Client: What is the target, and where does the antibody sit?

Consultant: The target is serine 3-dehydrogenase from Bacteroidota, possibly just one domain of it. The modelled site centres on a helix bearing alanines among charged residues, and includes the following loop, neighbouring strands and another helix.

Client: Here is the target sequence: MKKAIIVGTTSGIGKGLAELLVEKQYQVGITGRRTERLEALTAQKPDFYISRTFDVTDTKETSDKLDALTAELGGLDLLIICSGTGDENNGLEFAVTISRQ

And here is the starting antibody Fv: VH: DVQLQESGPSLVKPSQTLSLTCSVTGDSITNQTWSWIRKFPGNRLEYMGYVGSSGSPYYNPSLKSRISITRDTSKNQYYLDLNSVTTEDTATYYCANFRLRYWGQGTLVTVSA VL: DIVLTQSPATLSVTPGNSVSLSCRASQSVSRHLHWYQQKSHESPRLLIKYASYLQSGIPSRFSGSGSGTDFTLSINSVETEDFGMYFCQQSDDLPLTFGGGTKLEIK

Folding the sequences together gives this model.
């Protein structure tokens, strides 16, 4: 089973990507600042999602949490970094970085 | 189902290297992250570290100058090396996956002169 | 490191009675808190993952609750097979850490 992490999952583009990857049988690490939103998404498909709440402005915390999440998934095939304003779906401020292993 | 089995010496002298093997069956070791944990006398558990699916390790900072965790994908095994042991390293050593769902039976290693 | 404090250290109970075991974290671990049982001469056995998800094959008398820093394992109507050590473990941050354990013993 392929493994992905999406940074910034609680907004429209990130959430949509997570749901698409789960439909494609990925296990998906979902991340963001809003714990309750991450937990709500995880509850829909608890066998496919693993959630981590962290503040991306804390570089050390982000690195440690991503390492733990990758270890928990058991590897990483796809990393998607979505940055943006959370509730907006305009995509103008999103940066998406895809790393395939 | 995934099964793990520790092997190695039960007695190690101080200052030597403790070396253990974990044999994994039921899954390829490239599909998960694999851990070493130890339990001291008195029931204290310590997470020692892991080897990731890519072969990259993590070590508990309390051990990082002394610990090495490696693997051999052709044998489906991963290994613990703990250098410069003392009697305080006497413990039961377990291999397990990272989520700690699957555990080996544990092996007692005594460090004594 | 995240410190997990379990209480009580020992809990004596007559079979048929219900008990609750506490685990308190030194900082929030969200729901990344897991419960294990370990009997003498056995490996740890996962009971509950992510605070409240009962594992397949674990009796329904076991349940877990909590989030953040305070977590509880509940055993409704303790059976004689339930006696042993119980550990909590957090996976929110590395290194993974364990509580000191609660010994459940026959009264």
């Amino acid at each position: 089973m392929k493994k992905a992490i999406i940074v910034g999952t609680t907004s429209g583009i990130g959430k949509g990507l997570a749901e698409l990857l789960v439909e494609k049988q990925y296990q998906v690490g979902i991340t963001g600042r809003r714990t309750e939103r991450l937990e709500a998404l995880t509850a829909q498909k608890p066998d496919f999602y693993i959630s981590r709440t962290f503040d991306v402005t804390d570089t050390k915390e982000t690195s440690d949490k991503l390492d733990a999440l990758t270890a928990e998934l058991g590897g990483l095939d796809l990393l998607i970094i979505c940055s943006g304003t959370g509730d907006e779906n305009n995509g103008l401020e999103f940066a998406v970085t895809i790393s395939r292993q | 189902d995934v099964q793990l089995q520790e092997s190695g010496p039960s007695l190690v002298k101080p200052s030597q290297t403790l070396s253990l093997t974990c044999s994994v069956t039921g899954d390829s070791i490239t599909n998960q992250t694999w851990s070493w944990i130890r339990k001291f006398p008195g029931n204290r558990l310590e997470y020692m570290g892991y080897v990731g699916s890519s072969g990259s390790p993590y070590y508990n900072p309390s051990l990082k100058s002394r610990i090495s965790i490696t693997r051999d994908t052709s044998k489906n095994q991963y290994y613990l090396d703990l250098n410069s042991v003392t009697t305080e390293d006497t413990a039961t050593y377990y291999c397990a996956n990272f989520r700690l769902r699957y555990w080996g039976q544990g092996t007692l290693v005594t460090v004594s002169a | 490191d995240i410190v997990l404090t379990q209480s009580p250290a020992t809990l004596s109970v007559t079979p048929g009675n219900s008990v609750s075991l506490s685990c308190r974290a030194s900082q929030s671990v969200s729901r990344h808190l897991h419960w294990y049982q370990q009997k003498s001469h056995e490996s740890p056995r996962l009971l509950i993952k992510y605070a409240s998800y009962l594992q397949s094959g674990i009796p329904s008398r076991f349940s877990g609750s909590g989030s953040g820093t305070d977590f509880t394992l509940s055993i409704n109507s303790v059976e004689t097979e339930d006696f042993g050590m119980y550990f909590c473990q957090q996976s929110d941050d590395l290194p993974l850490t364990f509580g000191g354990g609660t010994k459940l013993e026959i009264k």

Consultant: Binder residues carry a VH or VL label, and numbering is sequential along each chain. All structures and binding effects here are computed, and would need experiments to confirm them. Each variant is built on and compared with the incumbent, the best design so far.

Client: VL D93V replaces a CDR-L3 aspartate that has no consistent target contact. Would this variant bind less well than the starting design?

Consultant: No, it is predicted to bind better, and becomes the incumbent. VL Val93 rests against target Lys65. Lysine has a long hydrocarbon stem beneath its charge, which probably suits a small nonpolar neighbour.

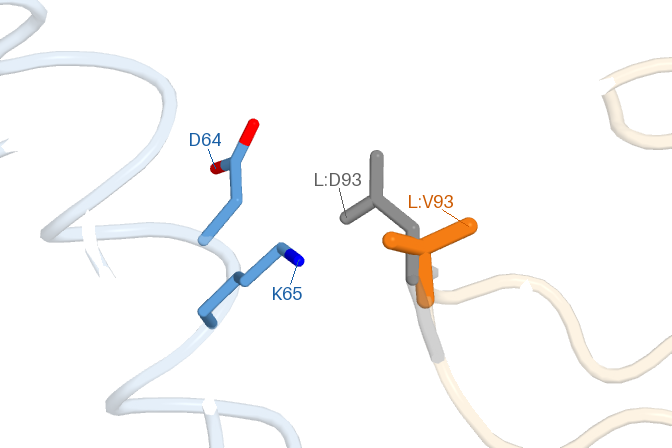
VL D93V is shown near target Asp64 and Lys65, with the old side chain gray, the new one orange and target residues blue. These views use one predicted model apiece and draw its polar contacts as dashes; a bond that most other predictions lack is treated as absent in the text.

Client: In VL S30R/Y50N, the CDR-L1 serine grazes target Thr35 and Glu39, and the CDR-L2 tyrosine hydrogen-bonds to target Glu72. Is this a stronger or weaker binder?

Consultant: A far weaker one in the prediction, so neither edit stays. The antibody cannot be placed reliably, leaving no contacts to explain why or to show which edit is responsible.

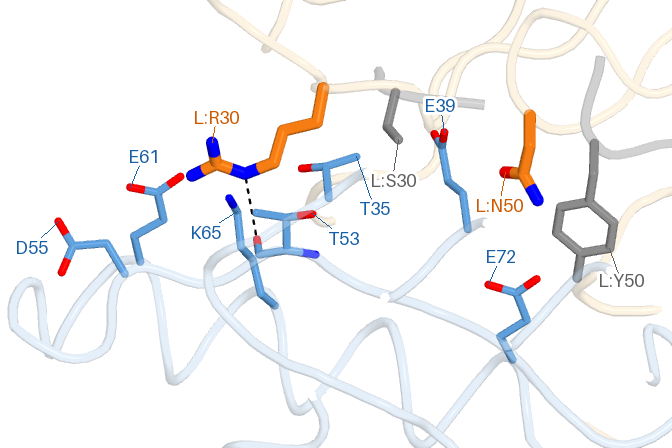
VL S30R/Y50N is shown with target residues including Thr35, Glu39 and Glu72.

Client: VH Q32D/T33V changes CDR-H1. The glutamine brushes target Gly74, while the threonine lies against target Ala71 and hydrogen-bonds to its backbone. Is binding going to be worse?

Consultant: Yes, it is expected to be worse, and the incumbent stands. VH Asp32 makes a backbone-to-backbone hydrogen bond with target Gly74, VH Val33 contacts target Ala71 and Gly74, and VL Lys49 gains a salt bridge to target Asp47. Valine lacks threonine's hydroxyl, and the lost bond may outweigh these gains, though the aspartate could also be responsible.

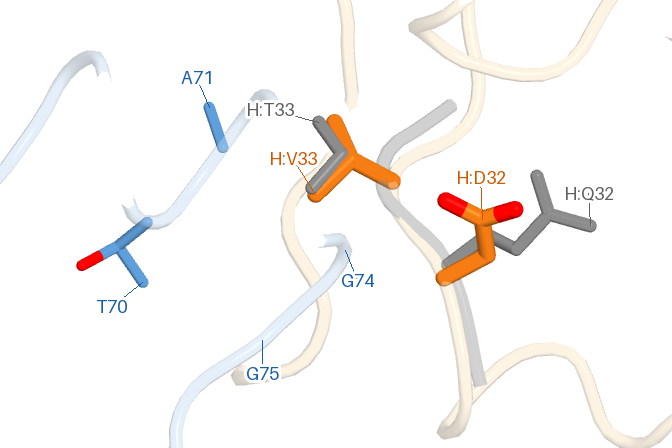
VH Q32D/T33V is shown with target Thr70, Ala71, Gly74 and Gly75.

Client: VH S53Y/VL S91A replaces two serines. The first, in CDR-H2, hydrogen-bonds to the backbone of target Gly74; the second, in CDR-L3, bonds through its own backbone to target Arg52. Does this variant hold on more tightly?

Consultant: Seemingly not; its predicted grip loosens greatly, with no dependable binding geometry, and both edits are dropped. Tyrosine might crowd the target's glycine loop, but its effect is not isolated.

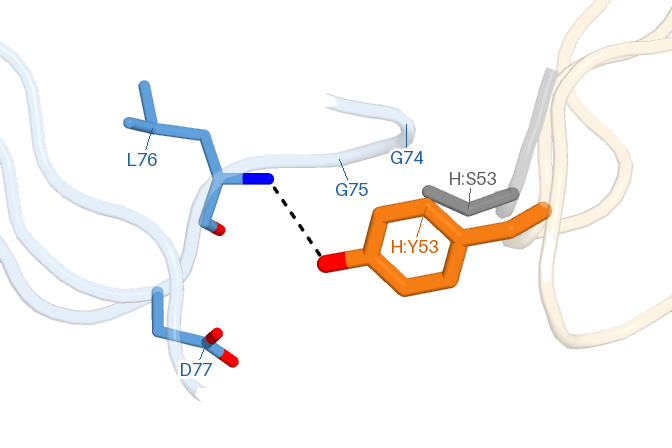
VH S53Y is shown with target Gly74, Gly75, Leu76 and Asp77.

Client: VL Y53K/S91Y replaces a CDR-L2 tyrosine that skims target Ala43, and that same serine bonded to target Arg52. Would it bind less well?

Consultant: No, it is predicted to bind better, and both edits carry forward. VL Tyr91 keeps the backbone bond and adds packing against target Glu72, while VL Lys53 only grazes target Pro46. VL Val93 now also reaches target Asp64, although VL Tyr50 loses its bond to target Glu72. The added ring plausibly fills spare space, but the lysine may contribute too.

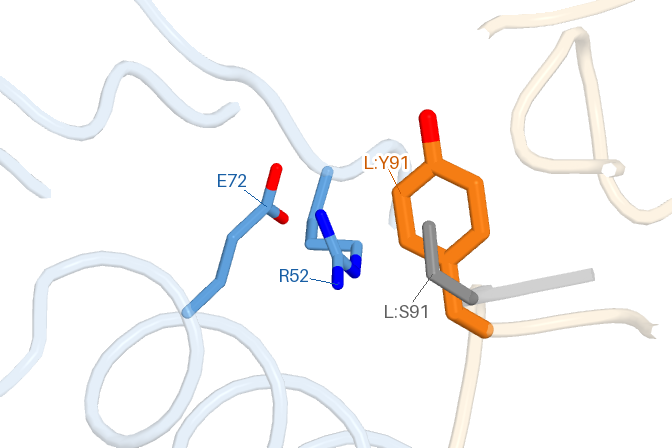
VL S91Y is shown with target Arg52 and Glu72.

Client: In VL H32S/D92Y, the CDR-L1 histidine hydrogen-bonds to the backbone of target Ser51 and leans on Arg52. The CDR-L3 aspartate has a backbone bond to target Arg52 and a salt bridge with Lys65. Stronger or weaker?

Consultant: Much weaker by prediction, so the incumbent remains. No trustworthy arrangement emerges. Giving up both a bond to the strand and a charge pair is a plausible cause.

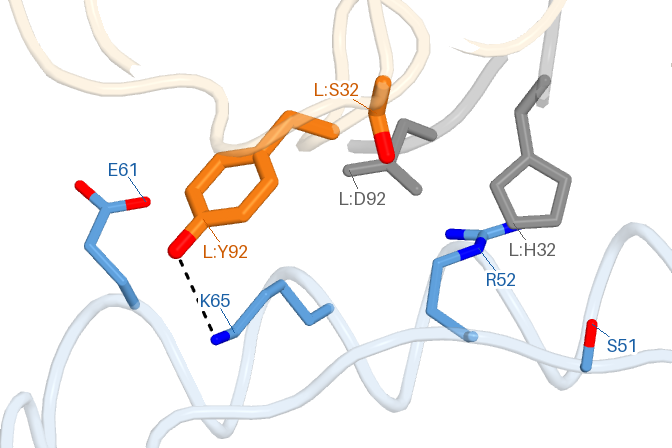
VL H32S/D92Y is shown with target Ser51, Arg52, Glu61 and Lys65.

Client: VL D92G/L94Y changes that salt-bridging aspartate and a CDR-L3 leucine resting on target Asp67 and Ala68. Is it going to bind worse?

Consultant: Yes, far worse in the model, which cannot settle on a placement; neither edit is kept. Glycine removes the charge and may loosen the loop, while tyrosine may be too large against the helix.

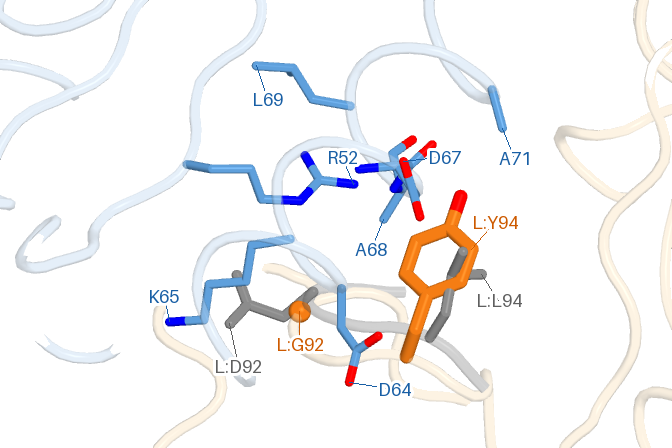
VL D92G/L94Y is overlaid on the earlier design's pose, near target Arg52, Lys65, Asp67 and Ala68.

Client: VL S30V/L94F alters the serine grazing target Thr35 and Glu39, and the leucine on target Asp67 and Ala68. Does it hold more tightly?

Consultant: Seemingly not; its computed grip loosens sharply, and the pair is set aside. The complex is too uncertain to read contacts from. An aromatic ring at VL position 94 may again fit poorly, though two residues change here.

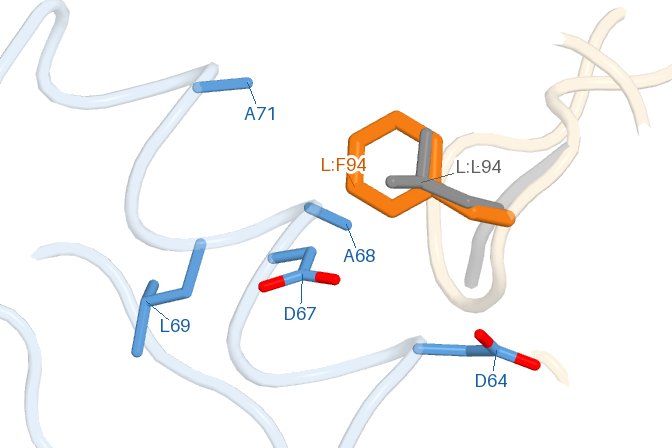
VL L94F is overlaid on the earlier design's pose, near target Asp64, Asp67, Ala68 and Ala71.

Client: VL R31L replaces a CDR-L1 arginine lying against target Glu39. Would it bind less well?

Consultant: Yes, less well according to the prediction, so arginine stays. VL Leu31 still contacts target Glu39, but VL Val93 loses its packing on target Asp64. A positive charge beside the glutamate probably offers something that nonpolar contact cannot.

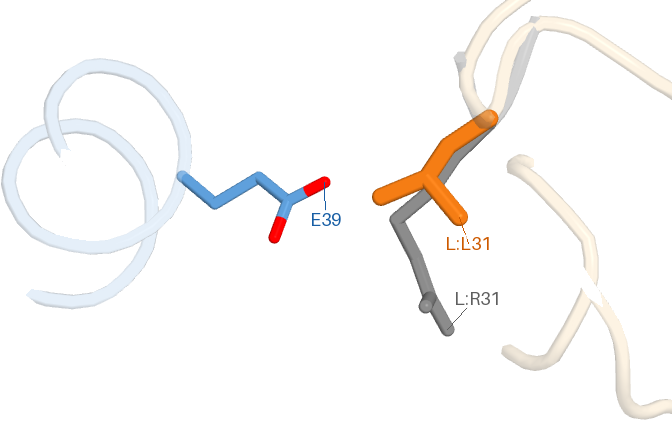
VL R31L is shown with target Glu39.

Client: VH Q32N/Y50I changes the glutamine brushing target Gly74 and a CDR-H2 tyrosine covering target Ala71. Which describes it better, stronger or weaker?

Consultant: Weaker, by a large predicted margin, and it is not adopted. VH Asn32 still brushes target Gly74, but VH Ile50 scarcely reaches target Ala71. Losing the ring's cover over that alanine is the likelier cost, despite a new hydrogen bond from VL His32 to target Arg52.

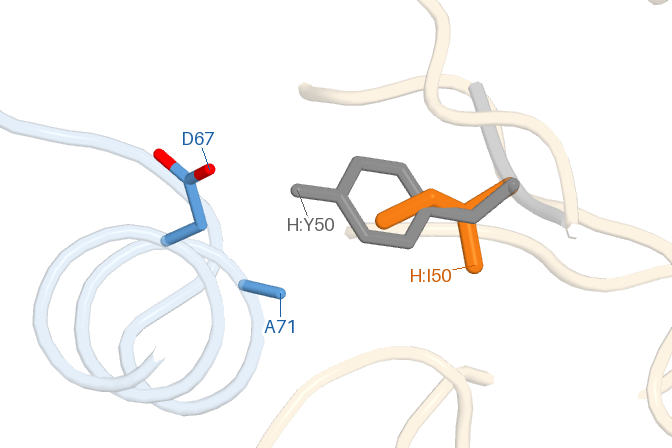
VH Y50I is shown with target Asp67 and Ala71.

Client: In VH R99A/VL Y50W, the CDR-H3 arginine lies against target Glu72 and hydrogen-bonds to its backbone. The tyrosine now only skims target Glu39, Thr42 and Ser51. Is binding going to be worse?

Consultant: Yes, it is predicted to be far worse, with no credible docked position, so the incumbent holds. Alanine cannot reproduce arginine's reach or side-chain bonding, and tryptophan adds bulk; either could be to blame.

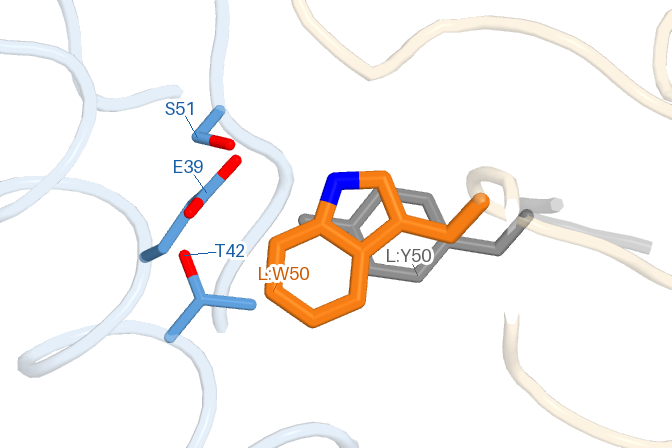
VL Y50W is shown with target Glu39, Thr42 and Ser51.

Client: VL R31T puts a small polar residue in place of the arginine against target Glu39. Does it hold on more tightly?

Consultant: Seemingly not; its modelled grip loosens, and arginine is retained. VL Thr31 hardly reaches target Glu39, and VL Val93 again loses its packing on target Asp64. With leucine and threonine both falling short, this position appears to favor length combined with positive charge.

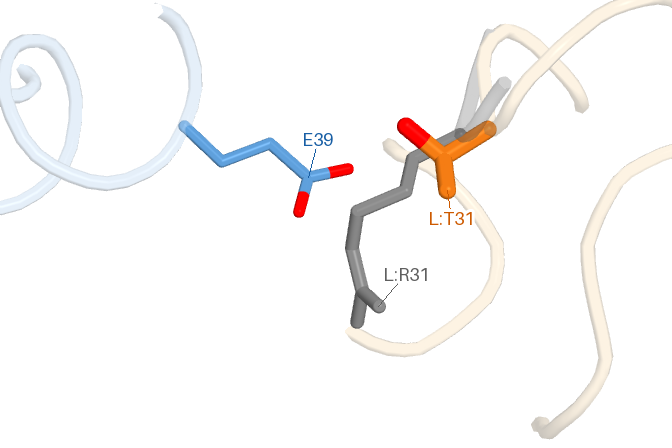
VL R31T is shown with target Glu39.

Client: VL D92H/L94I replaces the aspartate engaging target Arg52 and Lys65, and the leucine on target Asp67 and Ala68. Would it bind less well?

Consultant: Yes, far less well in the prediction, and it is discarded. Its placement is unresolved. Histidine gives up the negative charge, and isoleucine branches closer to the backbone than leucine, so charge, shape or both may matter.

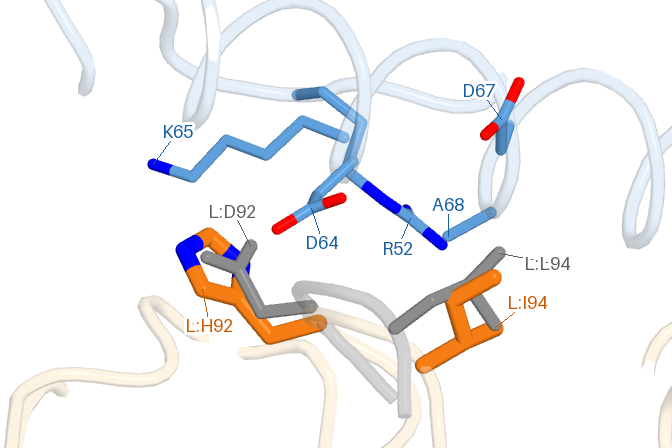
VL D92H/L94I is shown with target Arg52, Lys65, Asp67 and Ala68.

Client: In VH F98E/VL V93A, the CDR-H3 phenylalanine sits on target Ala71 and Glu72, and the valine on target Asp64 and Lys65. A stronger binder or a weaker one?

Consultant: A much weaker one as computed, lacking a reliable bound structure; both edits are left behind. Each removes nonpolar surface, and the new glutamate may also repel target Glu72.

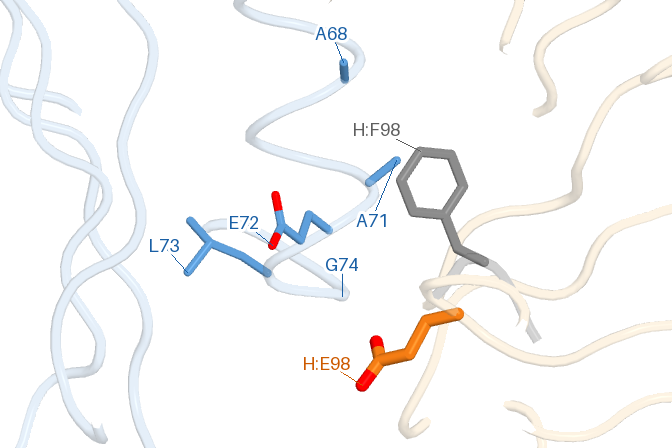
VH F98E is overlaid on the earlier design's pose, near target Ala68, Ala71 and Glu72.

Client: VH N31M/VL L94M changes a CDR-H1 asparagine now lightly touching target Lys3 and Gly74, plus the leucine on target Asp67 and Ala68. Is it going to bind worse?

Consultant: Yes, the prediction is far worse, so nothing carries forward. VH Met31 keeps the light contacts, while VL Met94 keeps the packing and adds a backbone-to-backbone hydrogen bond with target Asp64. These contacts do not explain the loss.

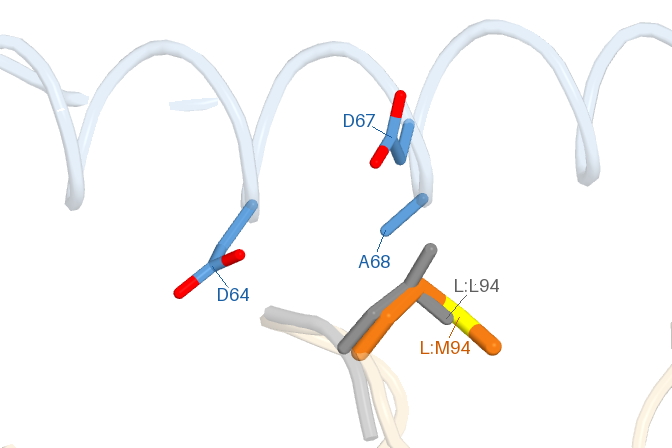
VL L94M is shown with target Asp64, Asp67 and Ala68.

Client: VH F98W enlarges the ring sitting on target Ala71 and Glu72. Does this variant hold more tightly?

Consultant: Seemingly not; its predicted grip loosens greatly, and phenylalanine stays. VH Trp98 keeps those contacts and adds target Ala68, but neighbouring VH Arg99 loses its bond to the backbone of target Glu72. The larger ring probably shifts the loop, so touching more of the target need not help.

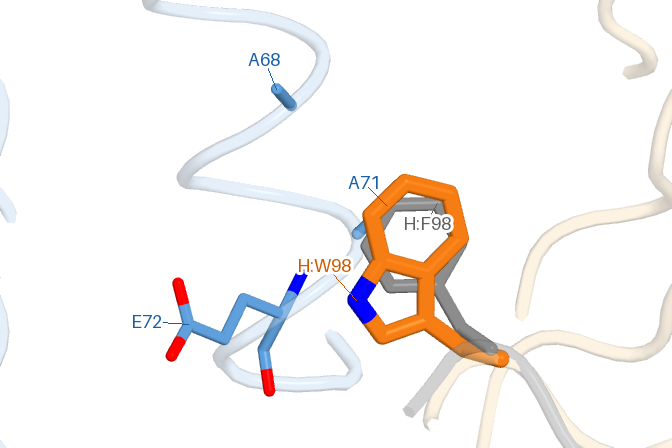
VH F98W is shown with target Ala68, Ala71 and Glu72.

Client: VL S30V/V93I replaces the serine grazing target Thr35 and Glu39, and the valine against target Asp64 and Lys65. Would it bind less well?

Consultant: No, it is expected to bind better, and becomes the incumbent. VL Ile93 extends its packing to target Glu61, while VL Val30 only brushes target Thr35, Glu39 and Thr53. VL Arg31 loses its packing against target Glu39, though the two share a salt bridge. Broader coverage of the helix is a likely reason, but neither edit is isolated. Since VL S30V is tolerated here, VL L94F looks the likelier problem in their earlier pairing.

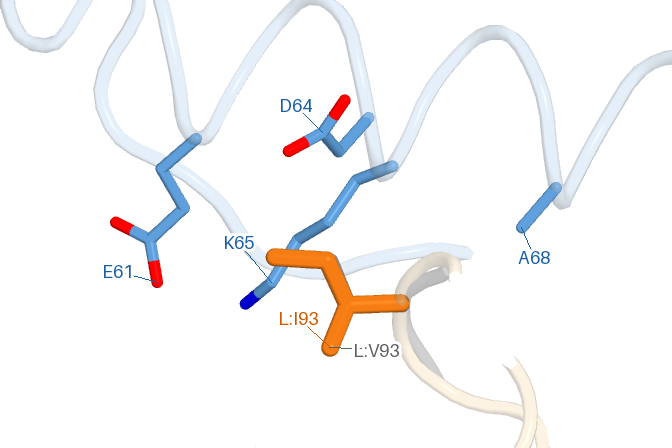
VL V93I is shown with target Glu61, Asp64, Lys65 and Ala68.

Client: VH F98N/VL D92L changes the phenylalanine on target Ala71 and Glu72, and the aspartate, which now salt-bridges both target Arg52 and Lys65 besides making its backbone bond. Stronger or weaker?

Consultant: Far weaker by prediction, so the incumbent stands. VH Asn98 contacts target Glu72 and bonds to its backbone, while VL Leu92 lies against target Lys65 without salt bridges. VH Arg99 loses its bond to the target backbone, and VL His32 trades its bond to target Ser51 for one to Thr53. VL Gln27 gains a bond to target Glu61, and VL Val30 presses on target Thr53, but these probably cannot replace the lost ring and charge pairs.

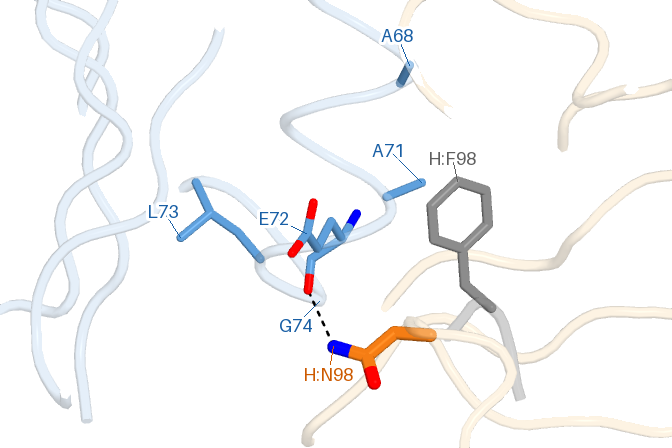
VH F98N is shown with target Ala68, Ala71 and Glu72.

Client: Which design is best overall?

Consultant: The one carrying VL S30V/Y53K/S91Y/D93I, with VH unchanged. It is predicted to bind far better than the start, with a confidently modelled interface. Its sequence is: VH: DVQLQESGPSLVKPSQTLSLTCSVTGDSITNQTWSWIRKFPGNRLEYMGYVGSSGSPYYNPSLKSRISITRDTSKNQYYLDLNSVTTEDTATYYCANFRLRYWGQGTLVTVSA VL: DIVLTQSPATLSVTPGNSVSLSCRASQSVVRHLHWYQQKSHESPRLLIKYASKLQSGIPSRFSGSGSGTDFTLSINSVETEDFGMYFCQQYDILPLTFGGGTKLEIK

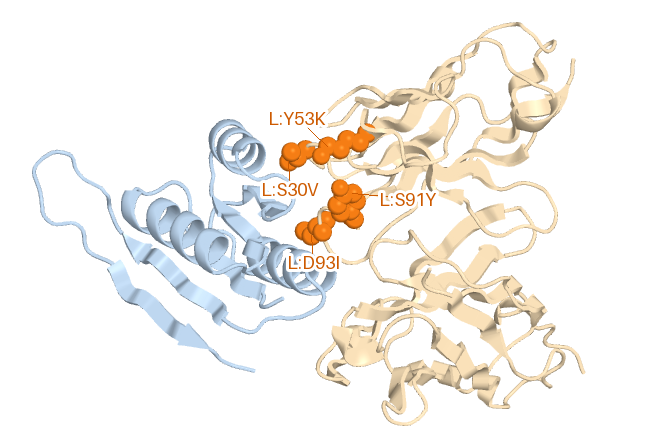
The whole final complex is shown with the target pale blue, the binder pale orange and side chains that differ from the start as orange spheres.

Client: What does this target want from a binder?

Consultant: The predictions favor close packing along the central helix, flanked by polar anchors. In VL, that means tyrosine at 91 against target Glu72, a branched nonpolar residue at 93 beside target Lys65, and leucine at 94 over target Asp67 and Ala68. They favor matched charges too: VL Asp92 with target Arg52 and Lys65, and VL Arg31 with target Glu39.

Around target Ala71, they favor the rings of VH Tyr50 and VH Phe98. VH Thr33, VH Ser53, VH Arg99 and VL His32 supply hydrogen bonds to the target's backbone.

Single edits argue against tryptophan at VH 98 and shorter, neutral residues at VL 31. Paired edits suggest, less certainly, avoiding loss of the charge at VL 92, replacements for leucine at VL 94, and removal of those VH rings or backbone-binding side chains.